Designing a minibinder against a Paenibacillus DUF1795 protein

The target is a DUF1795 domain-containing protein from Paenibacillus.

Target sequence: MKYADEKIIAMIFGGVKEEQEKDRKEEDSPSPSLEGMTLHVQGERHQFARRFIPGGEASIVLSQAFTVMDEGTARLKYPAERRPKLIFTNEQTSINVAFQQTGFEIEADDVEEFSGTMLAVLKRSQPAARWFQEGMREVGGKQVAFFAYLTPALDCNLYNLMLIAELNGRAIACTFNCMEEEMDDWKKLGEAMLTSIKWHLPEKEGDR

Starting binder: NLLLITFFVITRILLKLISFKFSKKGGRDKPPEERKAAVRKEAKRIAKNLTPEERKVLDLAVEEVIKN

The predicted pose of the binder on its target:
Amino acid sequence: MKYADEKIIAMIFGGVKEEQEKDRKEEDSPSPSLEGMTLHVQGERHQFARRFIPGGEASIVLSQAFTVMDEGTARLKYPAERRPKLIFTNEQTSINVAFQQTGFEIEADDVEEFSGTMLAVLKRSQPAARWFQEGMREVGGKQVAFFAYLTPALDCNLYNLMLIAELNGRAIACTFNCMEEEMDDWKKLGEAMLTSIKWHLPEKEGDR
Amino acid sequence: NLLLITFFVITRILLKLISFKFSKKGGRDKPPEERKAAVRKEAKRIAKNLTPEERKVLDLAVEEVIKN
């Protein structure tokens, strides 16, 4: 139902009480308080809760309706040899949140150079992409590379969010994607989910 | 082909090249020309397992990485 989608989007970014967790004033919180909310999106009930990634180094607020994508489906949708090992997805596999601990050593100062280089390569390799956000932003107290763009795919256009961060001296990537026709419902929710990330490694790590 | 794979291929290539650039093998303590040569050599190793389309992305990434 289109009207429900618009109301849900307004609630997320309007910052008013709609769920029990909304008794607090709107606040001071720099991002929407997605954690603990229950929303109806595309006729489905989505209850958002914080979930820890294996290893416990990071957590993210996700819909509890998402499940881990099975290996067979992952190979079809992510044919790259070193695809993300952890992909949360909906029943139709049209909304995806993926994590990849890359194993590559990187320092916090390298993320900005990565961001600029990645942007230059993306723009040259995908000239048909439509850009919504690019560059660095702060997530969970860290400066991260954050990109938002829409690009053609085989039989649809894909909206992509990509976050690259340094964590404990290594690069970690988190991505969100959905189809263009799902953006009215999921673009801002995907952004809210990715920007909800908190880093949980030893508190001394991020001192740079 | 504008598939989801391009998204992860670009990410992987850039992470690999940037990490290598700042490692000892990438010549972080060496003159710029040695660092550029090291990056190009590493790119040849990466290219070994790439499709022609992925290799085009790698070439773009190398150009951008050695500019800095």
């Amino acid at each position: 139902m289109k009207y429900a989608d618009e109301k849900i989007i307004a609630m997320i970014f309007g910052g008013v009480k709609e769920e029990q967790e909304k008794d607090r004033k709107e606040e001071d919180s720099p991002s929407p308080s997605l954690e603990g909310m229950t929303l109806h999106v595309q006729g489905e009930r989505h209850q958002f809760a914080r979930r820890f990634i294996p290893g416990g180094e990071a957590s993210i607020v996700l819909s509890q309706a998402f499940t881990v994508m099975d290996e067979g489906t992952a190979r079809l949708k992510y044919p790259a040899e070193r695809r993300p090992k952890l992909i949360f997805t909906n029943e139709q596999t049209s909304i995806n949140v993926a994590f990849q601990q890359t194993g590559f050593e990187i320092e916090a100062d390298d993320v900005e150079e990565f961001s600029g280089t990645m942007l230059a390569v993306l723009k040259r390799s995908q000239p048909a992409a439509r850009w919504f956000q690019e560059g660095m932003r702060e997530v969970g107290g860290k400066q991260v590379a954050f990109f938002a763009y829409l690009t053609p795919a085989l039989d649809c256009n894909l909206y992509n969010l990509m976050l690259i961060a340094e964590l404990n001296g290594r690069a970690i990537a988190c991505t969100f994607n959905c189809m263009e026709e799902e953006m009215d419902d999921w673009k801002k929710l995907g952004e809210a989910m990715l920007t909800s990330i908190k880093w949980h490694l030893p508190e001394k790590e991020g001192d740079r | 082909n504008l598939l989801l794979i391009t998204f992860f291929v670009i990410t992987r290539i850039l992470l690999k090249l940037i990490s290598f650039k700042f490692s000892k093998k990438g010549g972080r303590d060496k003159p710029p020309e040695e660092r550029k040569a090291a990056v190009r050599k590493e790119a040849k190793r990466i290219a070994k397992n790439l499709t022609p389309e992925e290799r085009k992305v790698l070439d773009l990434a190398v150009e951008e990485v050695i500019k800095n």

Every structure and every change in binding described here is computed, and none has been checked by measurement.

Trial 1. Q: In the starting binder's first helix, Leu2 grazes target Pro152 and Ala153, Thr11 touches target Met162, and Phe22 meets target Asp110 and Glu113. Does L2F/T11R/F22Y compromise binding? A: Yes, predicted binding weakens, so the starting design remains the current lead. Arg11 and Tyr22 hydrogen-bond to target Gln100 and Glu113 respectively, while Phe2 finds no lasting partner. Placing a charge near the target's methionine may cost more than those bonds repay.

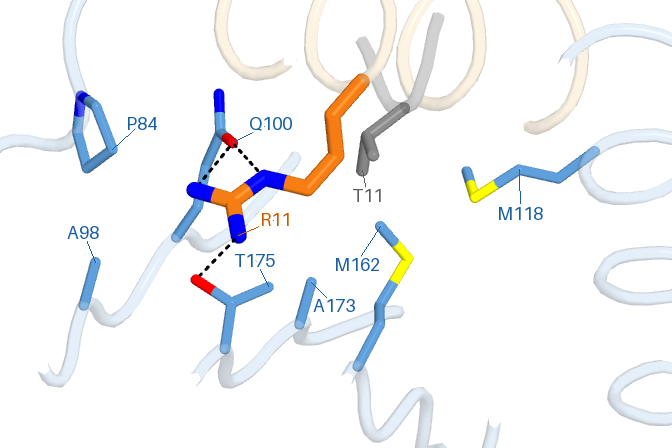
T11R near target Gln100 and Met162, with the old side chain gray, the new one orange and target residues blue. The close-ups each come from a single predicted structure, whose polar contacts are dashed; the text goes by what most predictions agree on, which may be fewer bonds.

Trial 2. Q: Binder Phe7, in the first helix, sits among target Tyr149, Asn160, Met162 and Thr175. In the third helix, Ala61 brushes target Val121, and Glu64 forms a salt bridge with target Arg124. How does F7Y/A61V/E64V alter recognition of the target? A: Predicted recognition worsens greatly. Both valines touch Val121, but the salt bridge disappears and Tyr7 loses Asn160. The missing charge pair or the added hydroxyl could be responsible.

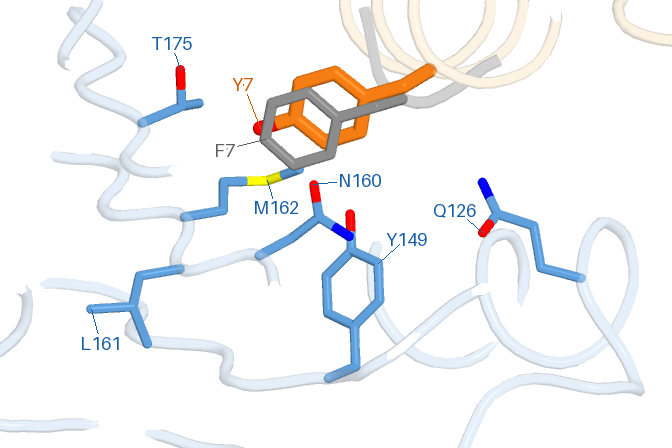
F7Y among target Tyr149, Asn160, Met162 and Thr175.

Trial 3. Q: In the binder's third helix, Glu63 also pairs with target Arg124, while Val65 skims target Thr117. Could you tell me whether E63N/V65N tends to improve or spoil binding? A: It is predicted to spoil it badly. No reliable bound arrangement emerges, so new contacts cannot be read. Neutral asparagine cannot keep the salt bridge, and two asparagines may also weaken the helix.

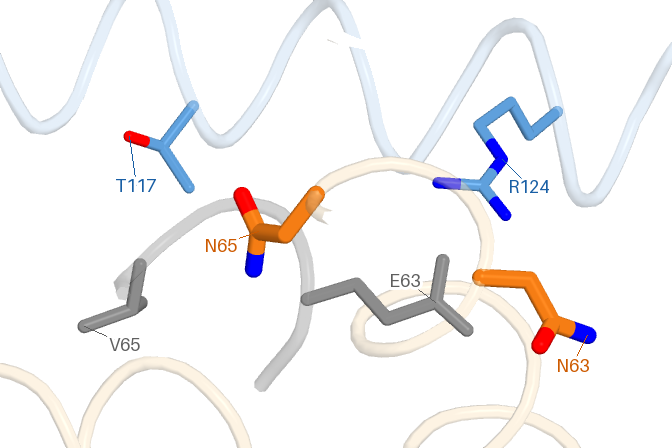
E63N/V65N laid onto the current lead's pose, near target Thr117 and Arg124.

Trial 4. Q: Binder Phe8, in the first helix, touches target Tyr78, Pro84 and Thr175. The binder's loop residue Asp29 and second-helix Lys44 have no regular target partners. Does F8I/D29N/K44E disrupt association? A: No, modelled association is promoted, and this becomes the current lead. Ile8 keeps Pro84 and gains a backbone hydrogen bond to target Gln100, while binder Phe7 reaches target Asn177. The smaller side chain may let the helix settle better, though the charge changes could contribute.

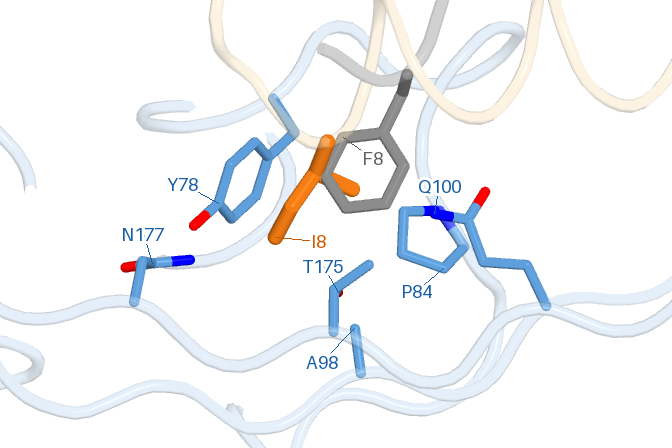
F8I near target Tyr78, Pro84 and Gln100.

Trial 5. Q: Binder Ile8 engages target Pro84 and Gln100, Ile10 grazes target Leu122 and Gln126, and the binder's loop residue Lys25 has no steady partner. Would you expect I8F/I10Y/K25R to destabilise the complex? A: Yes, the computed complex is much less stable. Phe8 regains target Tyr78 and Thr175 but loses the Gln100 bond, and Tyr10 makes only glancing contact. Binder Phe7 parts from target Asn160, Thr175 and Asn177, suggesting that the new rings unseat their neighbour.

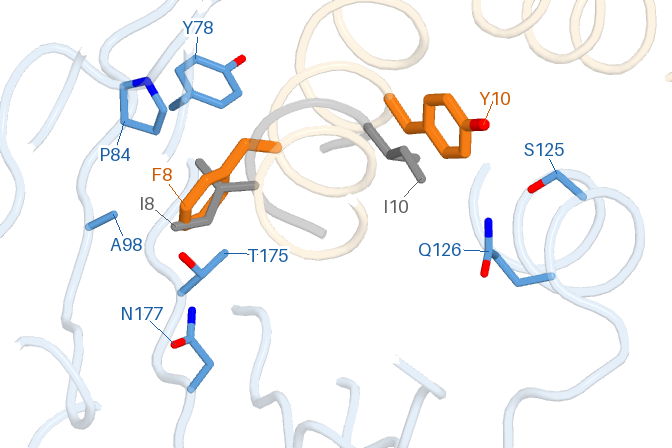
I8F/I10Y near target Tyr78, Pro84, Ser125 and Gln126.

Trial 6. Q: Binder Arg12 touches target Arg82, Leu14 rests against target Met118, Val121 and Leu122, and binder Ala61 also meets Val121. Tell me whether R12N/L14I/A61I leaves binding better or worse. A: Worse, by prediction. Both isoleucines keep the old partners and Asn12 hydrogen-bonds to the Arg82 backbone, but binder Phe7 loses target Thr175 and Asn177. Branching close to the backbone may nudge the helices out of place.

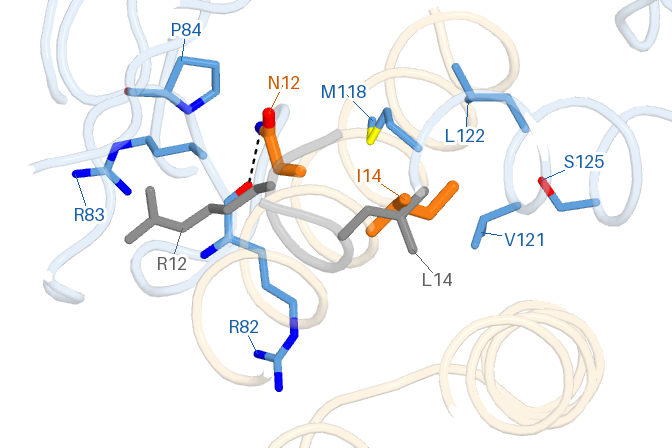
R12N/L14I near target Arg82, Met118, Val121 and Leu122.

Trial 7. Q: Binder Ile5 and Arg45 make no persistent target contact, while Leu60, in the third helix, lies against target Arg124 and Ser125. Does I5A/R45E/L60I compromise binding relative to the current lead? A: No, it is a predicted improvement, and all three substitutions carry forward. Ala5 touches target Tyr78, Ile60 adds target Val121, and binder Glu42 reaches target Phe104. Closer nonpolar packing is a plausible reason, although no single substitution can take the credit.

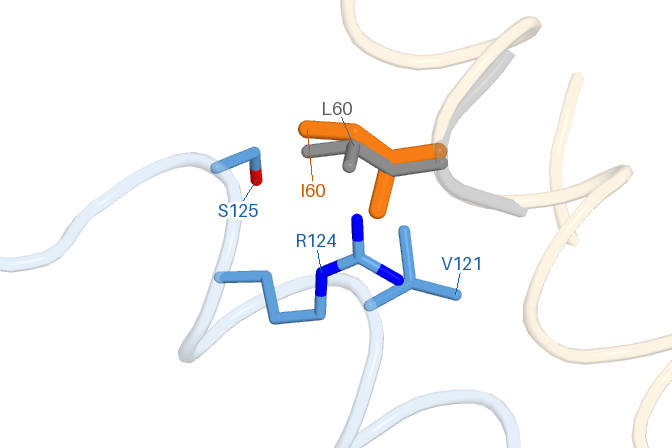
L60I beside target Val121, Arg124 and Ser125.

Trial 8. Q: In the loop after the binder's first helix, Ser23 touches target Phe104 and Arg28 forms a salt bridge with target Asp110. Binder Ile60 covers target Val121, Arg124 and Ser125. How does S23G/R28E/I60T alter recognition? A: Modelled recognition worsens. Thr60 keeps the same neighbours, but Gly23 leaves Phe104 and the Asp110 bridge breaks, as does that between binder Lys21 and target Glu113. This acidic patch probably prefers a positive partner.

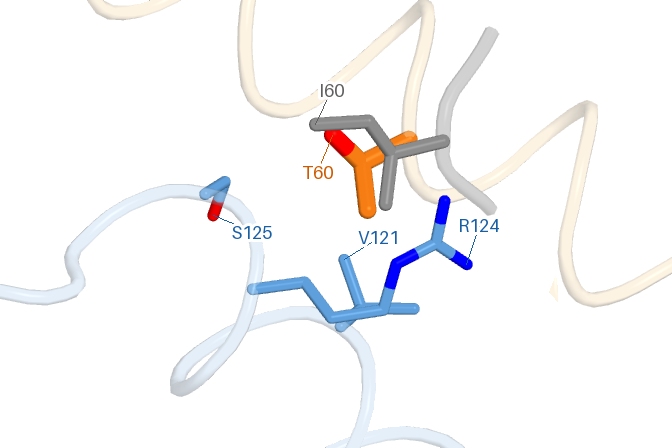
I60T beside target Val121, Arg124 and Ser125.

Trial 9. Q: Binder Ile8 now touches target Pro84 and Ile87, with its backbone bonded to target Gln100. Binder Leu17 has no regular partner. Could you say whether I8Y/L17I tends to improve or spoil binding? A: It is predicted to improve it, making this the current lead. Tyr8 keeps those contacts and adds target Tyr78 and Ala98, while Ile17 stays unengaged. Tyrosine may help by combining broad ring packing with the backbone bond, though the contacts do not explain why phenylalanine behaves differently.

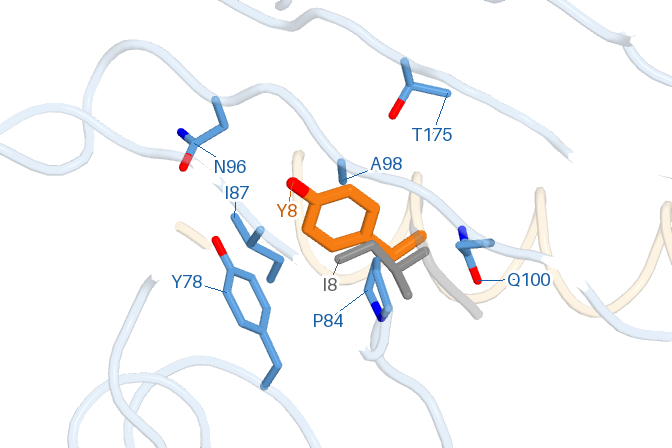
I8Y among target Tyr78, Pro84, Ile87, Ala98 and Gln100.

Trial 10. Q: Further along the binder's first helix, Leu15 nestles among target Gln100, Thr102, Phe114 and Ala173, and Ile18 meets target Phe114, Thr117 and Met118. The binder's terminal Asn68 brushes target Glu113. Does L15Y/I18F/N68A disrupt association? A: Yes, predicted association is severely disrupted. Both rings reach target Phe104 and Ala68 stays peripheral, but the binder shifts and its Leu4 loses target Asn96 and Asn177. The rings are probably too bulky for the original fit.

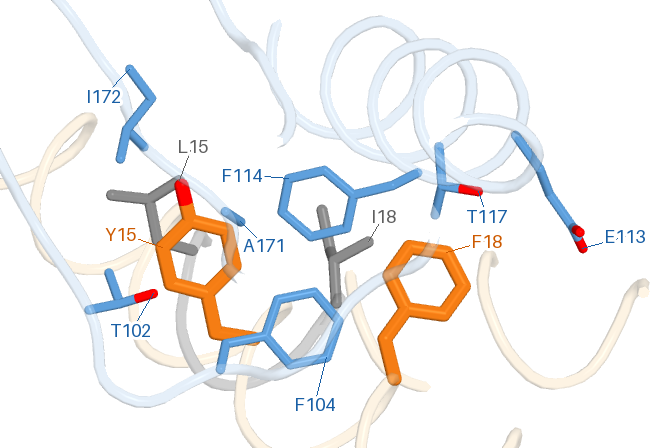
L15Y/I18F near target Thr102, Phe104 and Phe114.

Trial 11. Q: Binder Ala5 touches target Tyr78, Ile10 skims target Leu122 and Gln126, and Val65 grazes target Thr117. Would you expect A5D/I10V/V65Y to destabilise the complex? A: Yes, a large loss of stability is predicted. Asp5 keeps Tyr78 and bonds to the backbone of target Ala80, while Val10 and Tyr65 offer little contact. Binder Ser19 loses its hydrogen bond to target Phe104. Aspartate may suit neither the helix nor the neighbouring ring, but the contacts leave the cause uncertain.

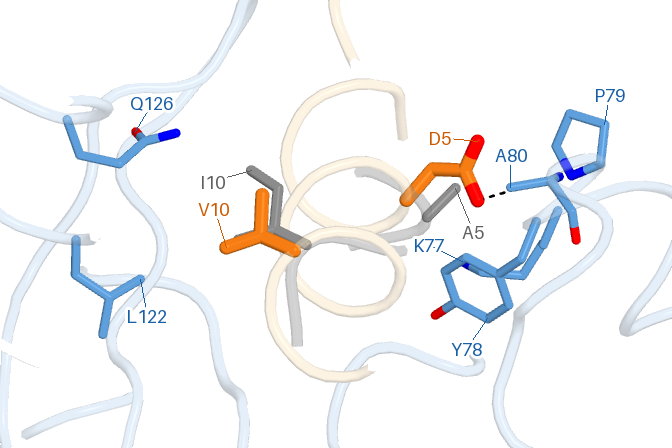
A5D/I10V near target Tyr78, Ala80 and Leu122.

Trial 12. Q: Binder Phe7 contacts target Asn160, Met162, Thr175 and Asn177, Leu14 meets target Met118, Val121 and Leu122, and Glu64 pairs with target Arg124. Tell me whether F7Y/L14V/E64N leaves binding better or worse. A: Far worse, as computed. Tyr7 trades the old partners for a hydrogen bond to target Thr151, Val14 falls short of Leu122, and Asn64 lacks the salt bridge. Any of these could matter, and as in trial 2, the effects at positions 7 and 64 cannot be separated.

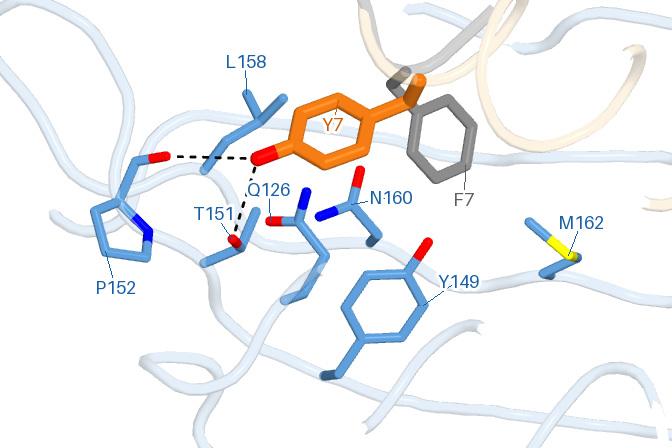
F7Y near target Thr151, Asn160 and Met162.

Trial 13. Q: Binder Arg28 pairs with target Asp110, Ile60 lies across target Val121, Arg124 and Ser125, and binder Ala61 shares Val121. Does R28V/I60Q/A61G compromise binding? A: Yes, predicted binding falls sharply. Val28 loses the salt bridge, Gln60 leaves Val121, and Gly61 hardly reaches it. Binder Tyr8 also loses its bond to target Gln100. Reduced nonpolar cover and a more flexible helix may compound the missing charge.

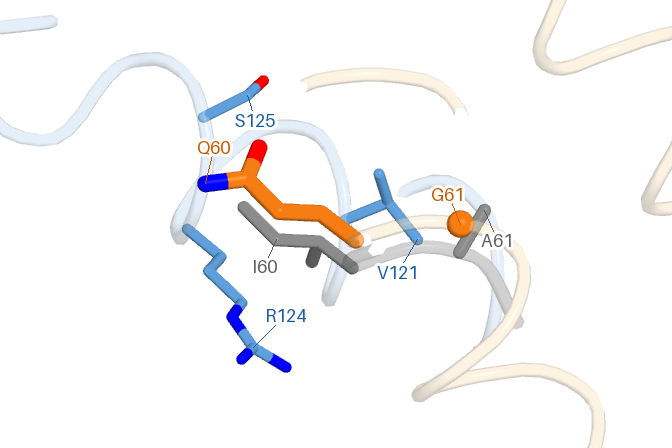
I60Q/A61G beside target Val121, Arg124 and Ser125.

Trial 14. Q: Binder Ala5 meets target Tyr78, Leu15 sits among target Gln100, Thr102, Phe114 and Ala173, and Ser19 bonds to the backbone of target Phe104. How does A5W/L15A/S19I alter recognition? A: Predicted recognition becomes much worse. The binder shifts, with Trp5 adding target Ala80, and Ala15 and Ile19 both touching Phe104 and Phe114. Alanine probably underfills the leucine's pocket, and isoleucine has no hydroxyl to replace serine's.

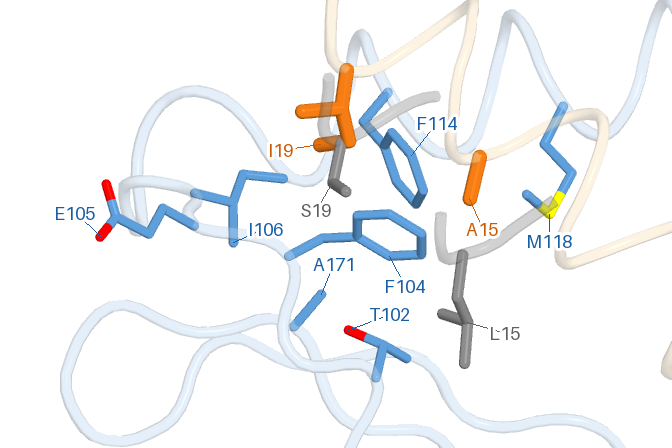
L15A/S19I near target Thr102, Phe104 and Phe114.

Trial 15. Q: Binder Lys21, late in the first helix, pairs with target Glu113 and hydrogen-bonds to target Thr117. The backbone of binder loop residue Asn49 bonds to target Arg82. Could you tell me whether K21R/N49G tends to improve or spoil binding? A: In the prediction it seems to do neither, so the current lead stays. Arg21 keeps the salt bridge, while both hydrogen bonds go. The charge pair may matter more than either bond.

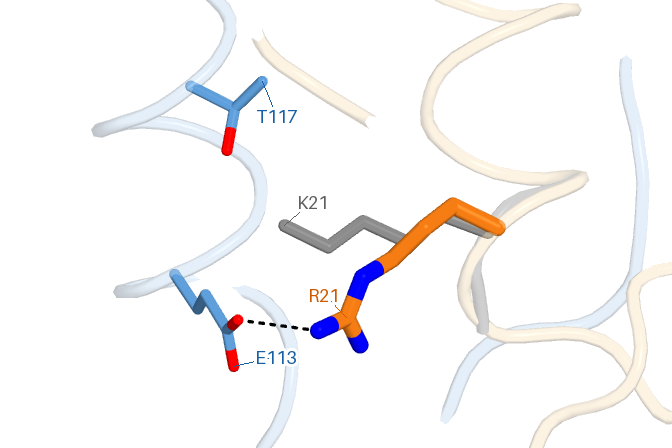
K21R beside target Glu113 and Thr117.

Trial 16. Q: Binder Leu4 touches target Tyr78, Asn96 and Asn177, Thr11 meets target Met162, and Glu54, in the third helix, pairs with target Arg82. Does L4W/T11Y/E54Y disrupt association? A: Yes, modelled association suffers greatly. Trp4 keeps the same partners and Tyr11 adds target Ala173, but binder Phe7 loses Asn177 and binder Tyr8 loses target Ile87. Arg82 loses its salt bridge and lies near binder Arg12. Crowding and charge repulsion are both plausible causes.

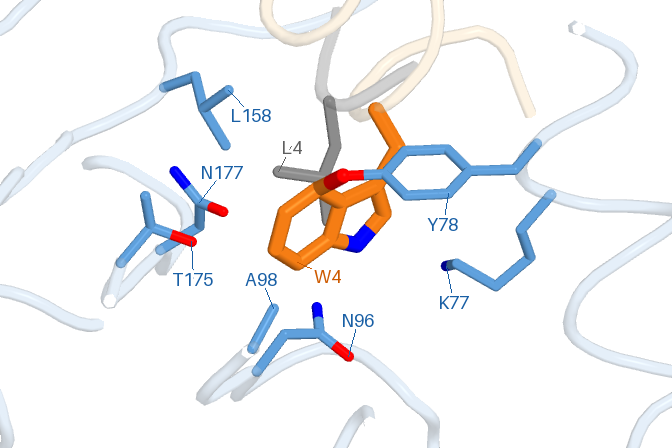
L4W among target Tyr78, Asn96 and Asn177.

Trial 17. Q: Binder Tyr8 engages target Tyr78, Pro84, Ile87, Ala98 and Gln100, Leu15 fills its pocket by target Phe114, and Phe22 meets target Ile106, Asp110, Glu113 and Phe114. Would you expect Y8F/L15Q/F22Y to destabilise the complex? A: Yes, it is predicted to be far less stable. Phe8 retains only Tyr78 and Pro84, Gln15 leaves Phe114, and Tyr22 gives up Ile106 while hydrogen-bonding to Glu113 and the Phe114 backbone. The new bonds apparently cannot repay the lost packing.

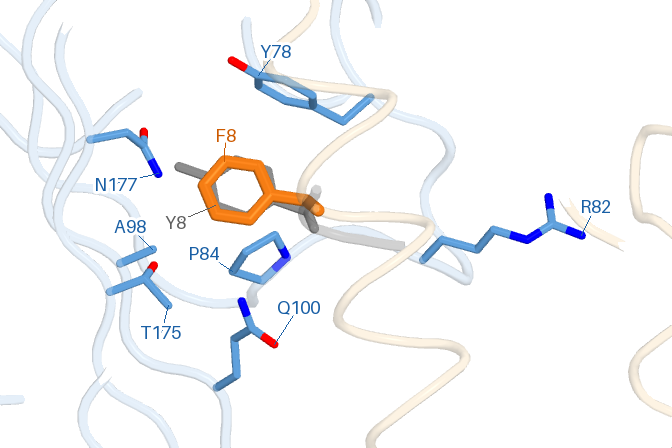
Y8F near target Tyr78, Pro84, Ala98 and Gln100.

Trial 18. Q: Binder Leu4 rests against target Tyr78, Asn96 and Asn177, and Lys21 engages target Glu113 and Thr117. Tell me whether L4I/K21L leaves binding better or worse than in the current lead. A: Much worse, by prediction. Ile4 touches target Leu158 instead, Leu21 has no lasting partner, and binder Phe22 loses target Ile106. Altered branching and a lost salt bridge may loosen both ends of the first helix.

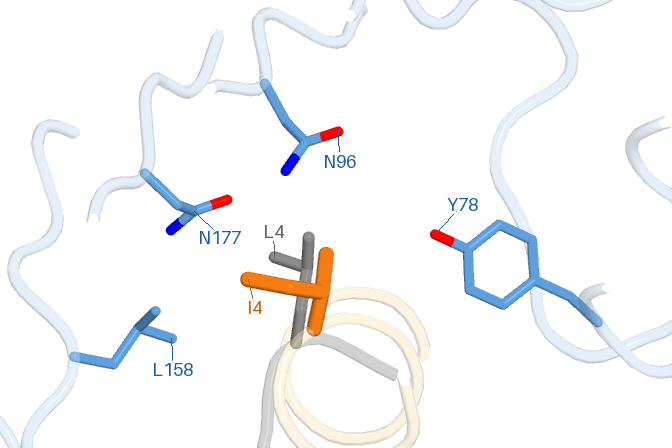
L4I near target Tyr78, Asn96, Leu158 and Asn177.

The best design is the one from trial 9, which is predicted to bind far better than the start and differs from it by I5A/F8Y/L17I/D29N/K44E/R45E/L60I.

Final binder: NLLLATFYVITRILLKIISFKFSKKGGRNKPPEERKAAVRKEAEEIAKNLTPEERKVLDIAVEEVIKN

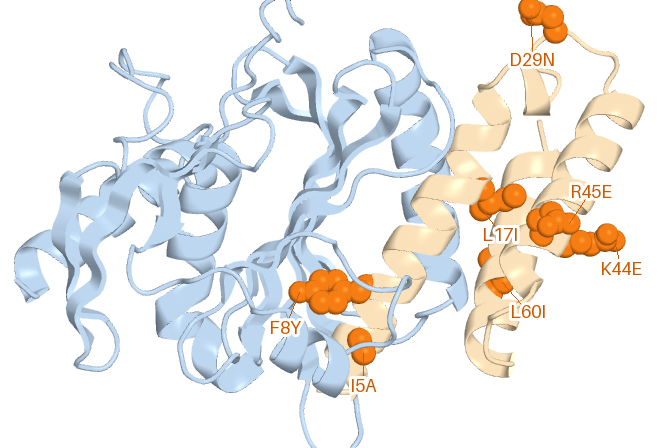
The final complex, with the target pale blue, the binder pale orange and side chains that differ from the start as orange spheres.

What does this target want from a binder? Because substitutions come in groups, each preference is an inference. The predictions favor a first helix with closely fitted, mostly nonpolar side chains: Leu4 and a small Ala5 by target Tyr78, Phe7 and a compact Thr11 by target Met162, Leu14 by target Met118, and Leu15, Ile18 and Phe22 around target Phe114. At binder position 8 they favor tyrosine, then isoleucine, both of which allow the backbone bond to target Gln100. In the third helix, they favor Ile60 and Ala61 against target Val121.

Around this core, the predictions favor Ser19 bonded to the backbone of target Phe104, along with complementary charges. These are lysine or arginine at binder position 21 for target Glu113, Arg28 for target Asp110, Glu54 for target Arg82, and Glu63 and Glu64 for target Arg124. They disfavor removing those charges, putting tyrosine at binder position 7 or 22, enlarging position 4, 11 or 18, and making Leu15 bulkier, smaller or polar. A new hydrogen bond is not expected to rescue a design that gives up packing or a salt bridge.